Mutational analysis of a nanobody designed against a PemK/MazF family toxin

The target was a type II toxin-antitoxin system PemK/MazF family toxin from Alphaproteobacteria.

Target sequence: MTFEPFDVVVLPFPYSDRLAEKRRPALVVSAAGMGASLERLWVAMITTDRDRRLFGDASIGDPDAAGLPAASIIRASKIATIELTHVVRRAGRLATADQDAARLALKACAGF

Starting nanobody (VHH), numbered sequentially along the chain: EVQLVESGGGLVQAGGSLRLSCVASGITIKNHQMAWYRQPPGNERDWVATIDGDDLEYADSVKGRFTVSRDNAKNTLYLQMNSLEPEDTATYYCWDFDEGIWGQGTLVTVSS

Co-folded model of the target and the binder:
């Protein structure tokens, strides 16, 4: 199965607690060819934690399109490399306006 | 064929208790990450509680009042709600993170 940028996937996201990984939604930010060739993805954290807004945070305006159970934010500053085999499922895809917001946040964090 | 069905909602006085049930069919939820969400009238859906194995998490607004549990023999998720407040009025939904499915919801109305 191939994943494209701005797909939302559910996977065990690596937090600082390596003994207890929860299945969480995350945003695919790597090119489809990377997954097909290297069997791995770059994903950005998706979180409902609104206590703190960090540089590179972007709101998800249409959580239903993304397959998310509630209002969420993309934390573009938190990127992980995930093995393709760890993906539980594809939850959905960001709506166009949310893709635009995510693109701006990712550019700001990556410096290009 | 795969379904989550919530029940146990109703009208209750402030300070009262209710137990909600979510019966799963077509899947076995024993090893799934499951959650309760609620949607107050005219508002967005909010997270309430999550259960993943022995790991239980609660929204701050319900800590100490609500308890999530699972009966694997009955393939059923529960939400015990005590000390109910008018702000708890909402349609309550069961969510399966592993399958990406909702139940139909059960309405809880808390009157003063």
């Amino acid at each position: 199965m191939t994943f494209e940028p701005f797909d939302v996937v559910v996977l065990p996201f690596p937090y600082s607690d390596r003994l207890a990984e929860k299945r969480r939604p995350a945003l695919v930010v790597s090119a489809a060819g990377m997954g097909a060739s290297l069997e791995r993805l770059w994903v950005a954290m998706i979180t409902t934690d609104r206590d703190r807004r960090l540089f590179g945070d972007a709101s998800i305006g249409d959580p239903d399109a993304a397959g998310l159970p509630a209002a969420s934010i993309i934390r573009a500053s938190k990127i992980a490399t995930i093995e393709l085999t760890h993906v539980v499922r594809r939850a959905g895809r960001l709506a166009t306006a949310d893709q635009d917001a995510a693109r701006l946040a990712l550019k700001a964090c990556a410096g290009f | 064929e795969v379904q989550l069905v919530e029940s146990g909602g109703g009208l209750v006085q402030a300070g009262g208790s209710l137990r909600l049930s979510c019966v799963a069919s077509g899947i076995t939820i024993k090893n799934h990450q499951m959650a309760w969400y609620r949607q107050p009238p005219g508002n967005e859906r909010d997270w309430v509680a999550t259960i993943d194995g022995d790991d239980l998490e609660y929204a701050d607004s319900v800590k100490g009042r609500f308890t999530v549990s699972r009966d694997n023999a009955k393939n059923t998720l529960y939400l015990q709600m005590n000390s109910l407040e008018p702000e708890d009025t909402a349609t309550y939904y069961c969510w399966d993170f592993d399958e990406g499915i909702w139940g139909q919801g059960t309405l809880v109305t808390v009157s003063s």

All structures were modelled, and every effect on binding described here is a prediction drawn from them, not a measurement.

1. The first variant combined K30E in CDR1 with F97I in CDR3. Binder K30 had no persistent contact with the target, while F97 lay against target P69 and formed a backbone hydrogen bond to target R89. The variant was a better predicted binder than the starting design and became the baseline. E30 also stayed clear of the target. I97 kept the hydrogen bond but gave up the P69 contact, and binder D55 now rested against target K22. A smaller aliphatic side chain may have fitted position 97 more easily, and the charge reversal may have suited a site rich in lysine and arginine, but the two effects were not separated.

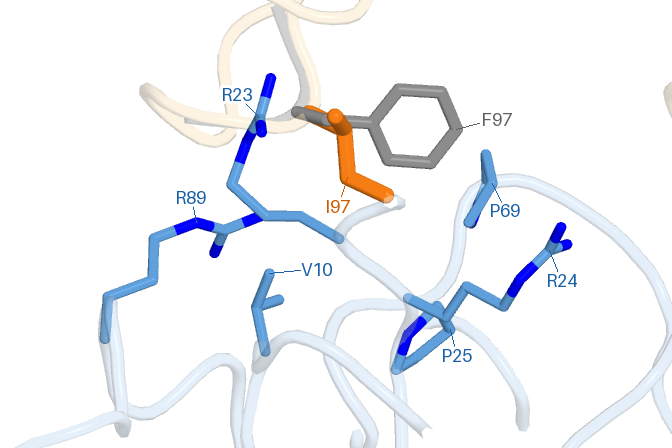
F97I near target V10, R23, P25, P69 and R89, with the old side chain in gray, the new one in orange and target residues in blue. These views use one predicted model apiece and draw its polar contacts as dashes; the text goes by what most predictions agree on, which may be fewer bonds.

2. D52E lengthened a CDR2 side chain that formed a salt bridge with target R23. Computed binding went down, and the baseline was kept. E52 still made the salt bridge, so the contacts did not explain the loss. One possibility is that the longer, more flexible glutamate paid a greater price to hold the same pairing.

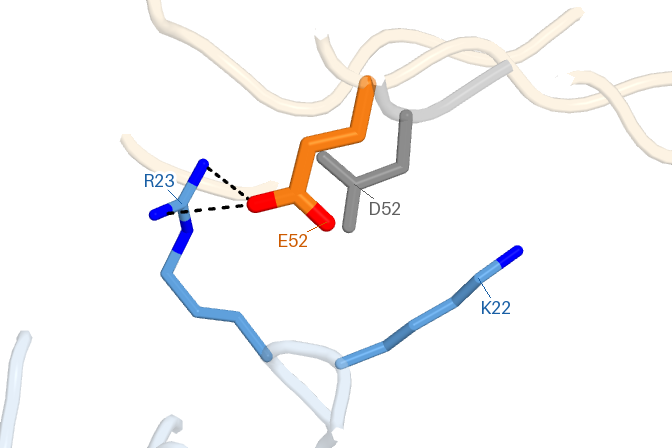
D52E beside target K22 and R23.

3. D52E was next paired with I97D, altering both the salt-bridge partner of target R23 and the residue whose backbone bonded to target R89. This variant underperformed the baseline in silico by a wide margin, and no reliable binding mode emerged. Since D52E alone had been less damaging, the further decline pointed to I97D, at least in this combination. Position 97 lay near target V10 and P25, nonpolar residues that would offer a carboxylate little compensation for the water it shed.

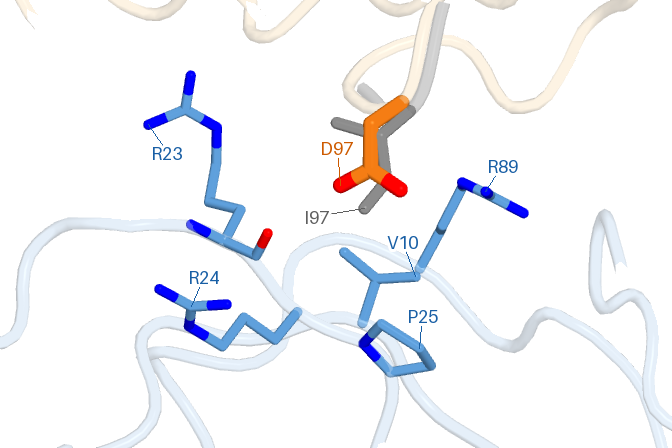
I97D near target V10, R23, P25 and R89, with the variant superposed on the baseline pose.

4. D55Y placed an aromatic ring in CDR2, where the aspartate both leaned on target K22 and formed a salt bridge with it. The result was a poorer predicted binder. Y55 still lay against the lysine but could not supply the salt bridge, which suggested that the negative charge mattered more here than surface contact.

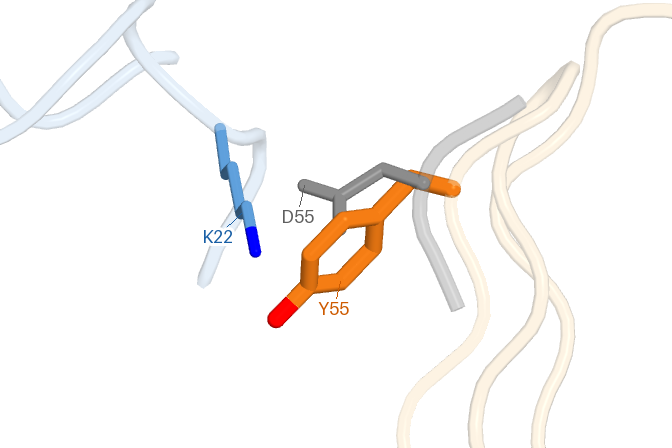
D55Y beside target K22.

5. D55S replaced the same partner of target K22 with a small, neutral, polar residue. Computed binding fell. S55 made no lasting contact, and the nanobody settled into a different orientation. Binder D52 switched its salt bridge from target R23 to K22, binder Q33 came against K22, and binder R45 paired with target D64. The backbone hydrogen bonds from binder N31 to target R23 and from binder I97 to target R89 were lost. D55 therefore appeared to help keep the binder in register, perhaps by satisfying K22 and leaving D52 free for R23.

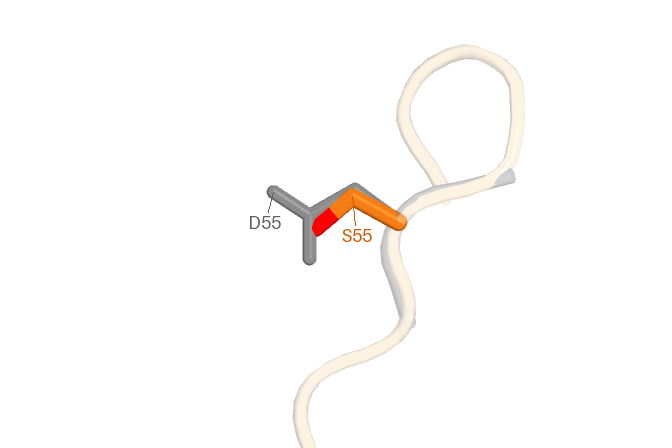
D55S, with the baseline binder superposed on the variant's pose and no target residue near enough to draw.

6. D55T was combined with D98Y in CDR3. D55 had paired with target K22, and D98 had lain along target R23 and formed a salt bridge with it. The variant was a far poorer predicted binder and could not be placed on the target with confidence. Removing acidic partners from both of these neighbouring basic residues probably left too little to anchor the complex, although neither mutation was tested alone.

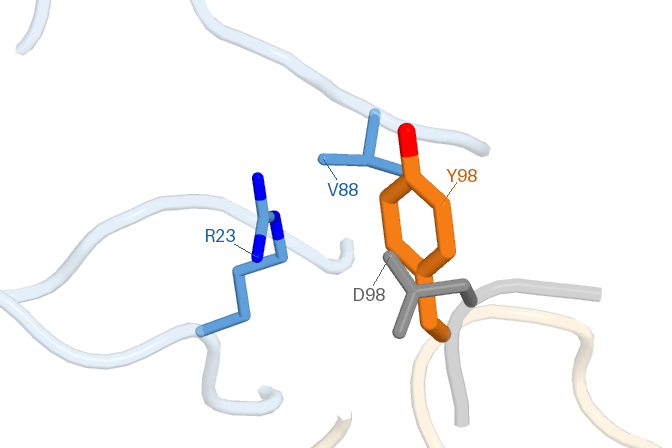
D98Y near target R23 and V88.

7. D52R and D98S changed the two binder aspartates that held target R23 in salt bridges, one from CDR2 and one from CDR3. Computed binding dropped sharply, and the modelling gave no dependable arrangement of the complex. Target R23 had been deprived of its acidic partners and faced another arginine in place of one of them. Lost attraction and added repulsion were both plausible causes, and their shares could not be assigned.

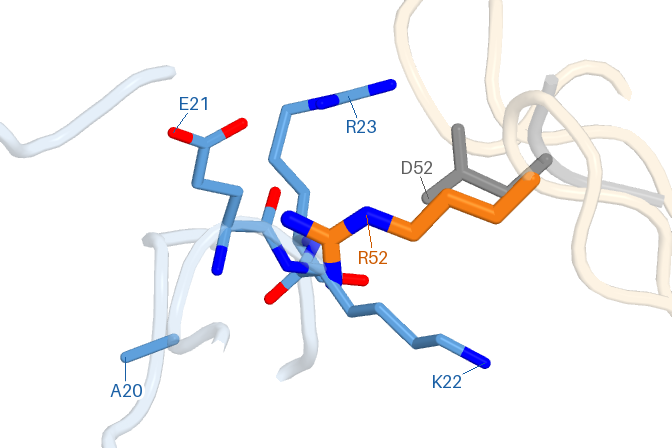
D52R near target E21, K22 and R23, with the variant overlaid on the baseline pose.

8. D52K was introduced together with W95V in CDR3. D52 had been paired with target R23, and the W95 ring had rested on P69 in a target loop. The variant strongly underperformed in silico, with no trustworthy docked position. A lysine would be expected to repel target K22 and R23, and a valine would offer the proline much less surface than a tryptophan. Either change, or both, could have been responsible.

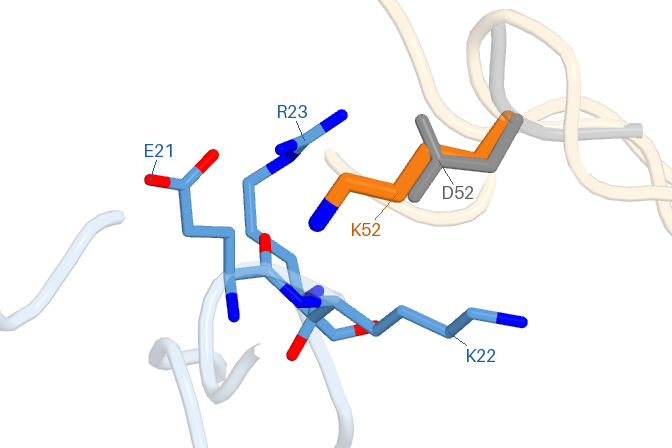
D52K near target E21, K22 and R23, shown with the variant fitted onto the baseline pose.

9. This variant carried D55G and E99R. D55 was the salt-bridge partner of target K22, whereas E99 in CDR3 only grazed target R89. Computed binding went down. G55 made no sustained contact, and R99 remained at the fringe of R89. Loss of the K22 salt bridge was a sufficient explanation, given the other substitutions at position 55, although the added positive charge near R89 may also have contributed.

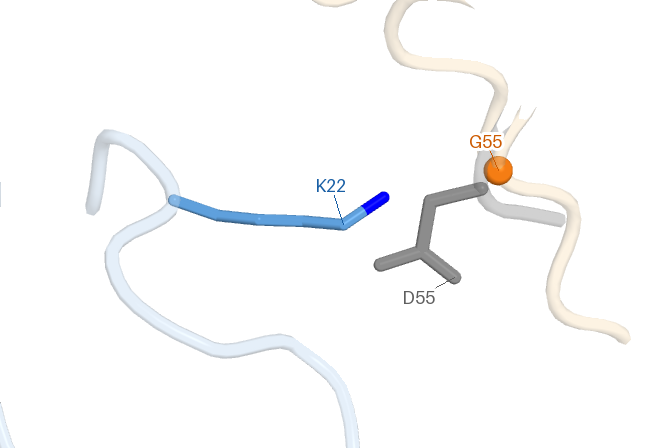
D55G beside target K22.

10. I97W and G100W put two large rings into CDR3. I97 had contributed a backbone hydrogen bond to target R89, and G100 had only marginal contact with that arginine. The variant was a poorer predicted binder than the baseline. W97 lay against target P25 and P69 but no longer made the hydrogen bond. W100 covered target V10, P25, R89 and A91 and hydrogen-bonded to the backbone of G67. The binder also moved, and target R23 lost its hydrogen bonds with binder N31 and Q33 and its salt bridge with D52. The new hydrophobic contacts seemed to have come at the expense of the polar network around R23.

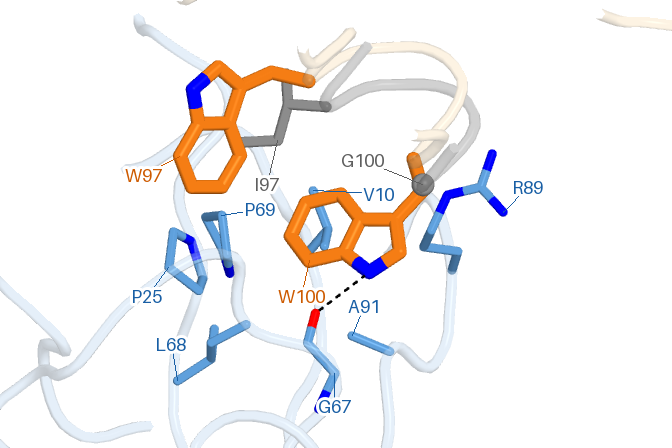
I97W and G100W among target V10, P25, G67, P69, R89 and A91.

11. G100V alone added a small branched side chain where the glycine had just brushed target R89. It underperformed the baseline in silico. V100 contacted target R89 and A91, binder I97 came against target R24 and P25, and binder E99 formed a salt bridge with R89. However, the backbone hydrogen bond from I97 to R89 disappeared, as did the close packing of binder D55 against target K22. Glycine may have allowed a CDR3 conformation that a side chain at this position disturbed.

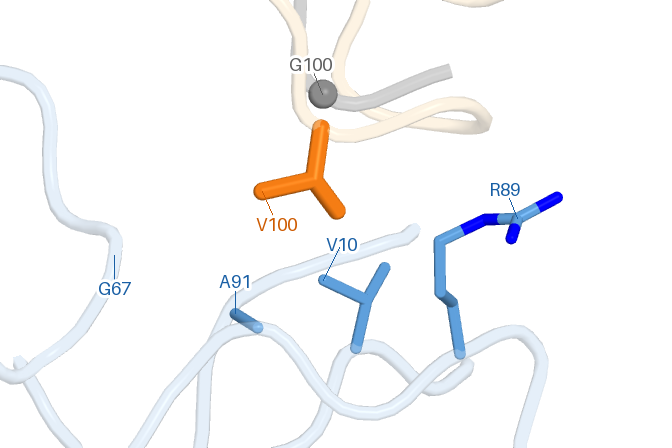
G100V near target V10, G67, R89 and A91.

12. E99W exchanged the glutamate at the edge of target R89 for a bulky aromatic residue. Computed binding declined. W99 lay against target V88 and R89 and made a backbone hydrogen bond to R89, but the binder reoriented much as it had with D55S. Binder D52 left target R23 for K22, Q33 met K22, and R45 paired with target D64. Binder N31 lost its hydrogen bond to R23, and D55 no longer rested on K22. Accommodating the ring probably pulled the binder away from a more favourable arrangement around R23.

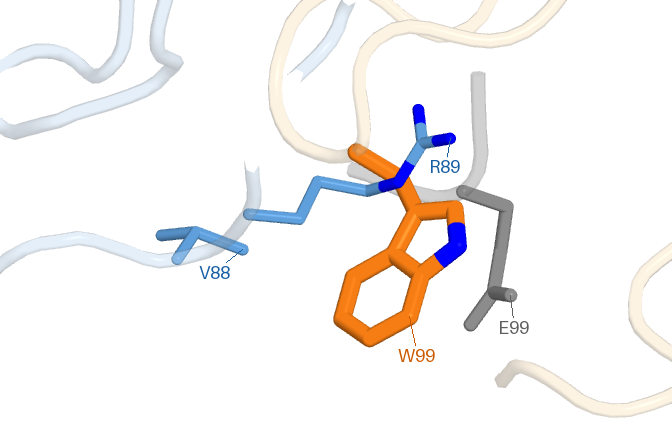
E99W beside target V88 and R89.

13. G100D placed a negative charge at the glycine bordering target R89. This variant was a much poorer predicted binder, and its position on the target was left unresolved. A nearby arginine was thus not enough to make an acid favourable. As tryptophan and valine had also fared worse here, the position may have needed the small size or backbone freedom of glycine, with charge next to target V10 and A91 a possible further penalty.

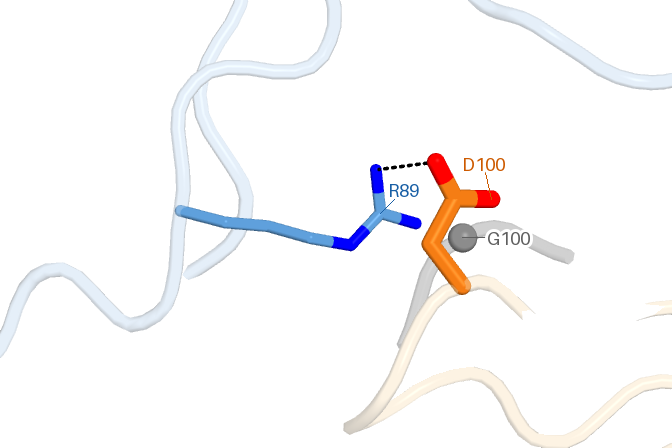
G100D beside target R89.

14. D55H substituted an imidazole for the carboxylate that paired with target K22. Computed binding went down. H55 had no stable contact, and the binder adopted the alternative orientation seen with D55S. Binder Q33 and D52 engaged target K22 and binder R45 bridged to target D64, while the N31 and D52 links to target R23 and the I97 bond to target R89 were lost. Every replacement at position 55 had removed the negative charge, the likeliest common cause of their poorer predictions.

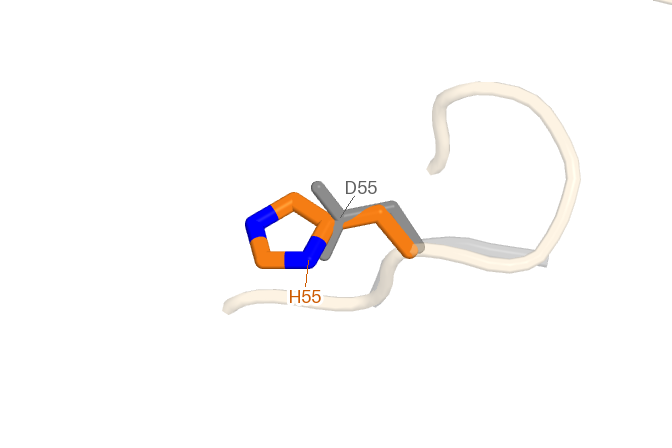
D55H, with the baseline binder overlaid on the variant's pose and no target residue within drawing range.

15. N31E in CDR1 was combined with E99Q in CDR3. N31 had formed a backbone hydrogen bond to target R23, and E99 had only light contact with target R89. The variant outperformed the baseline in silico and replaced it, retaining K30E and F97I. E31 merely skimmed R23, Q99 remained peripheral to R89, and binder D55 lost its packing against target K22, so the contacts did not account for the gain. Moving a negative charge from CDR3 to CDR1 may have improved longer-range attraction to K22 and R23, but neither mutation could be credited individually.

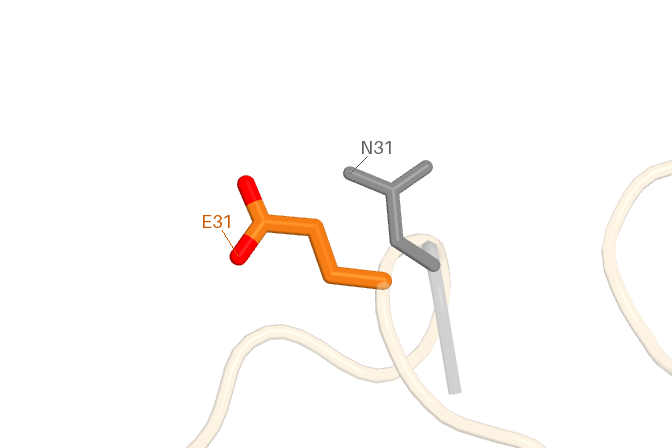
N31E, with no target residue close enough to be shown.

16. I97L changed the branching of a side chain that, in the new baseline, touched target V10 while its backbone bonded to target R89. Computed binding went up, and the mutation was carried forward. L97 preserved both interactions and also reached target R23 and P25. Leucine branches farther from the backbone than isoleucine, which probably let it fill this shallow, partly nonpolar patch without the displacement seen in the variant carrying tryptophan.

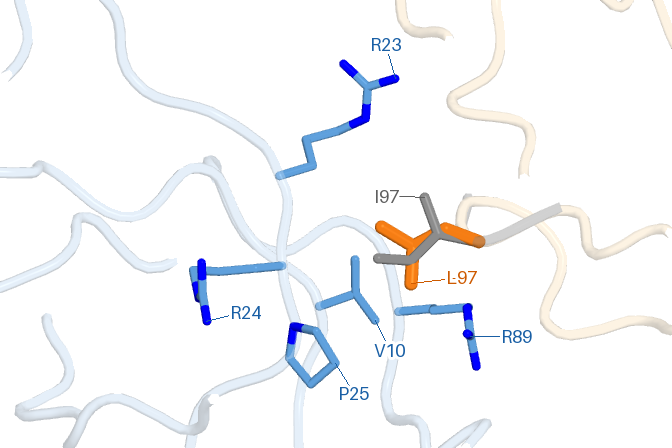
I97L among target V10, R23, R24, P25 and R89.

17. E31H and Q33Y were introduced together in CDR1. E31 had only fleeting contact with target R23, whereas Q33 hydrogen-bonded to that residue's backbone. The variant was a far poorer predicted binder, and the baseline stood. H31 and Y33 each made only slight contact with R23, the Q33 hydrogen bond was gone, and binder D52 lost its salt bridge to R23. The tyrosine may have been too large to replace the glutamine amide, though the loss of charge at position 31 could also have mattered.

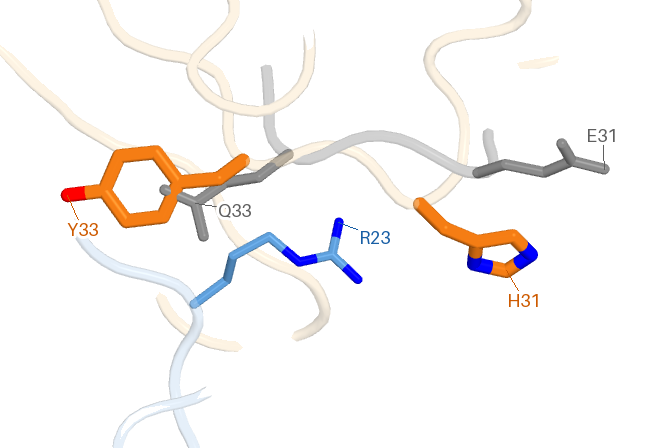
E31H and Q33Y beside target R23.

The best design overall was variant 16, which differed from the start by K30E, N31E, F97L and E99Q. It was a far better predicted binder than the starting nanobody, and its interface was modelled with confidence.

Final sequence: EVQLVESGGGLVQAGGSLRLSCVASGITIEEHQMAWYRQPPGNERDWVATIDGDDLEYADSVKGRFTVSRDNAKNTLYLQMNSLEPEDTATYYCWDLDQGIWGQGTLVTVSS

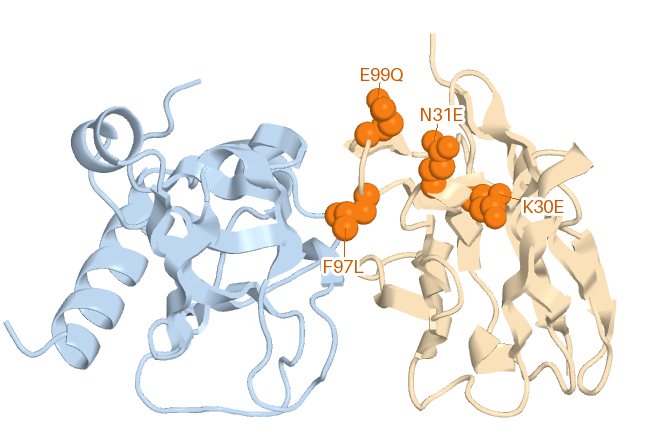
The final complex, with the target in pale blue, the binder in pale orange and side chains that differ from the start as orange spheres.

Taken together, the predictions favoured a binder that met the basic strand residues K22 and R23 of the target with acidic side chains. Binder D52 and D98 paired with R23, D55 and E57 paired with K22, and Q33 hydrogen-bonded to the R23 backbone. Aspartate was preferred even to glutamate at position 52, and to every alternative tried at 55. Position 97 was best served by a medium-sized aliphatic residue, leucine, which covered target V10, R23 and P25 and, like D98, made a backbone hydrogen bond to R89. The aromatic binder residues Y37, W95 and W102 rested on target P69, with Y37 also reaching A70, although their individual contributions were not isolated.

At the periphery, the predictions favoured glycine at position 100 and were compatible with glutamate at 30 and 31 and glutamine at 99. They disfavoured variants that removed or reversed the charges facing K22 and R23, put an acid at 97 or 100, or placed bulky rings at 33, 97, 99 or 100. Added contacts did not improve computed binding when they came at the cost of the R23 network or the backbone bond to R89.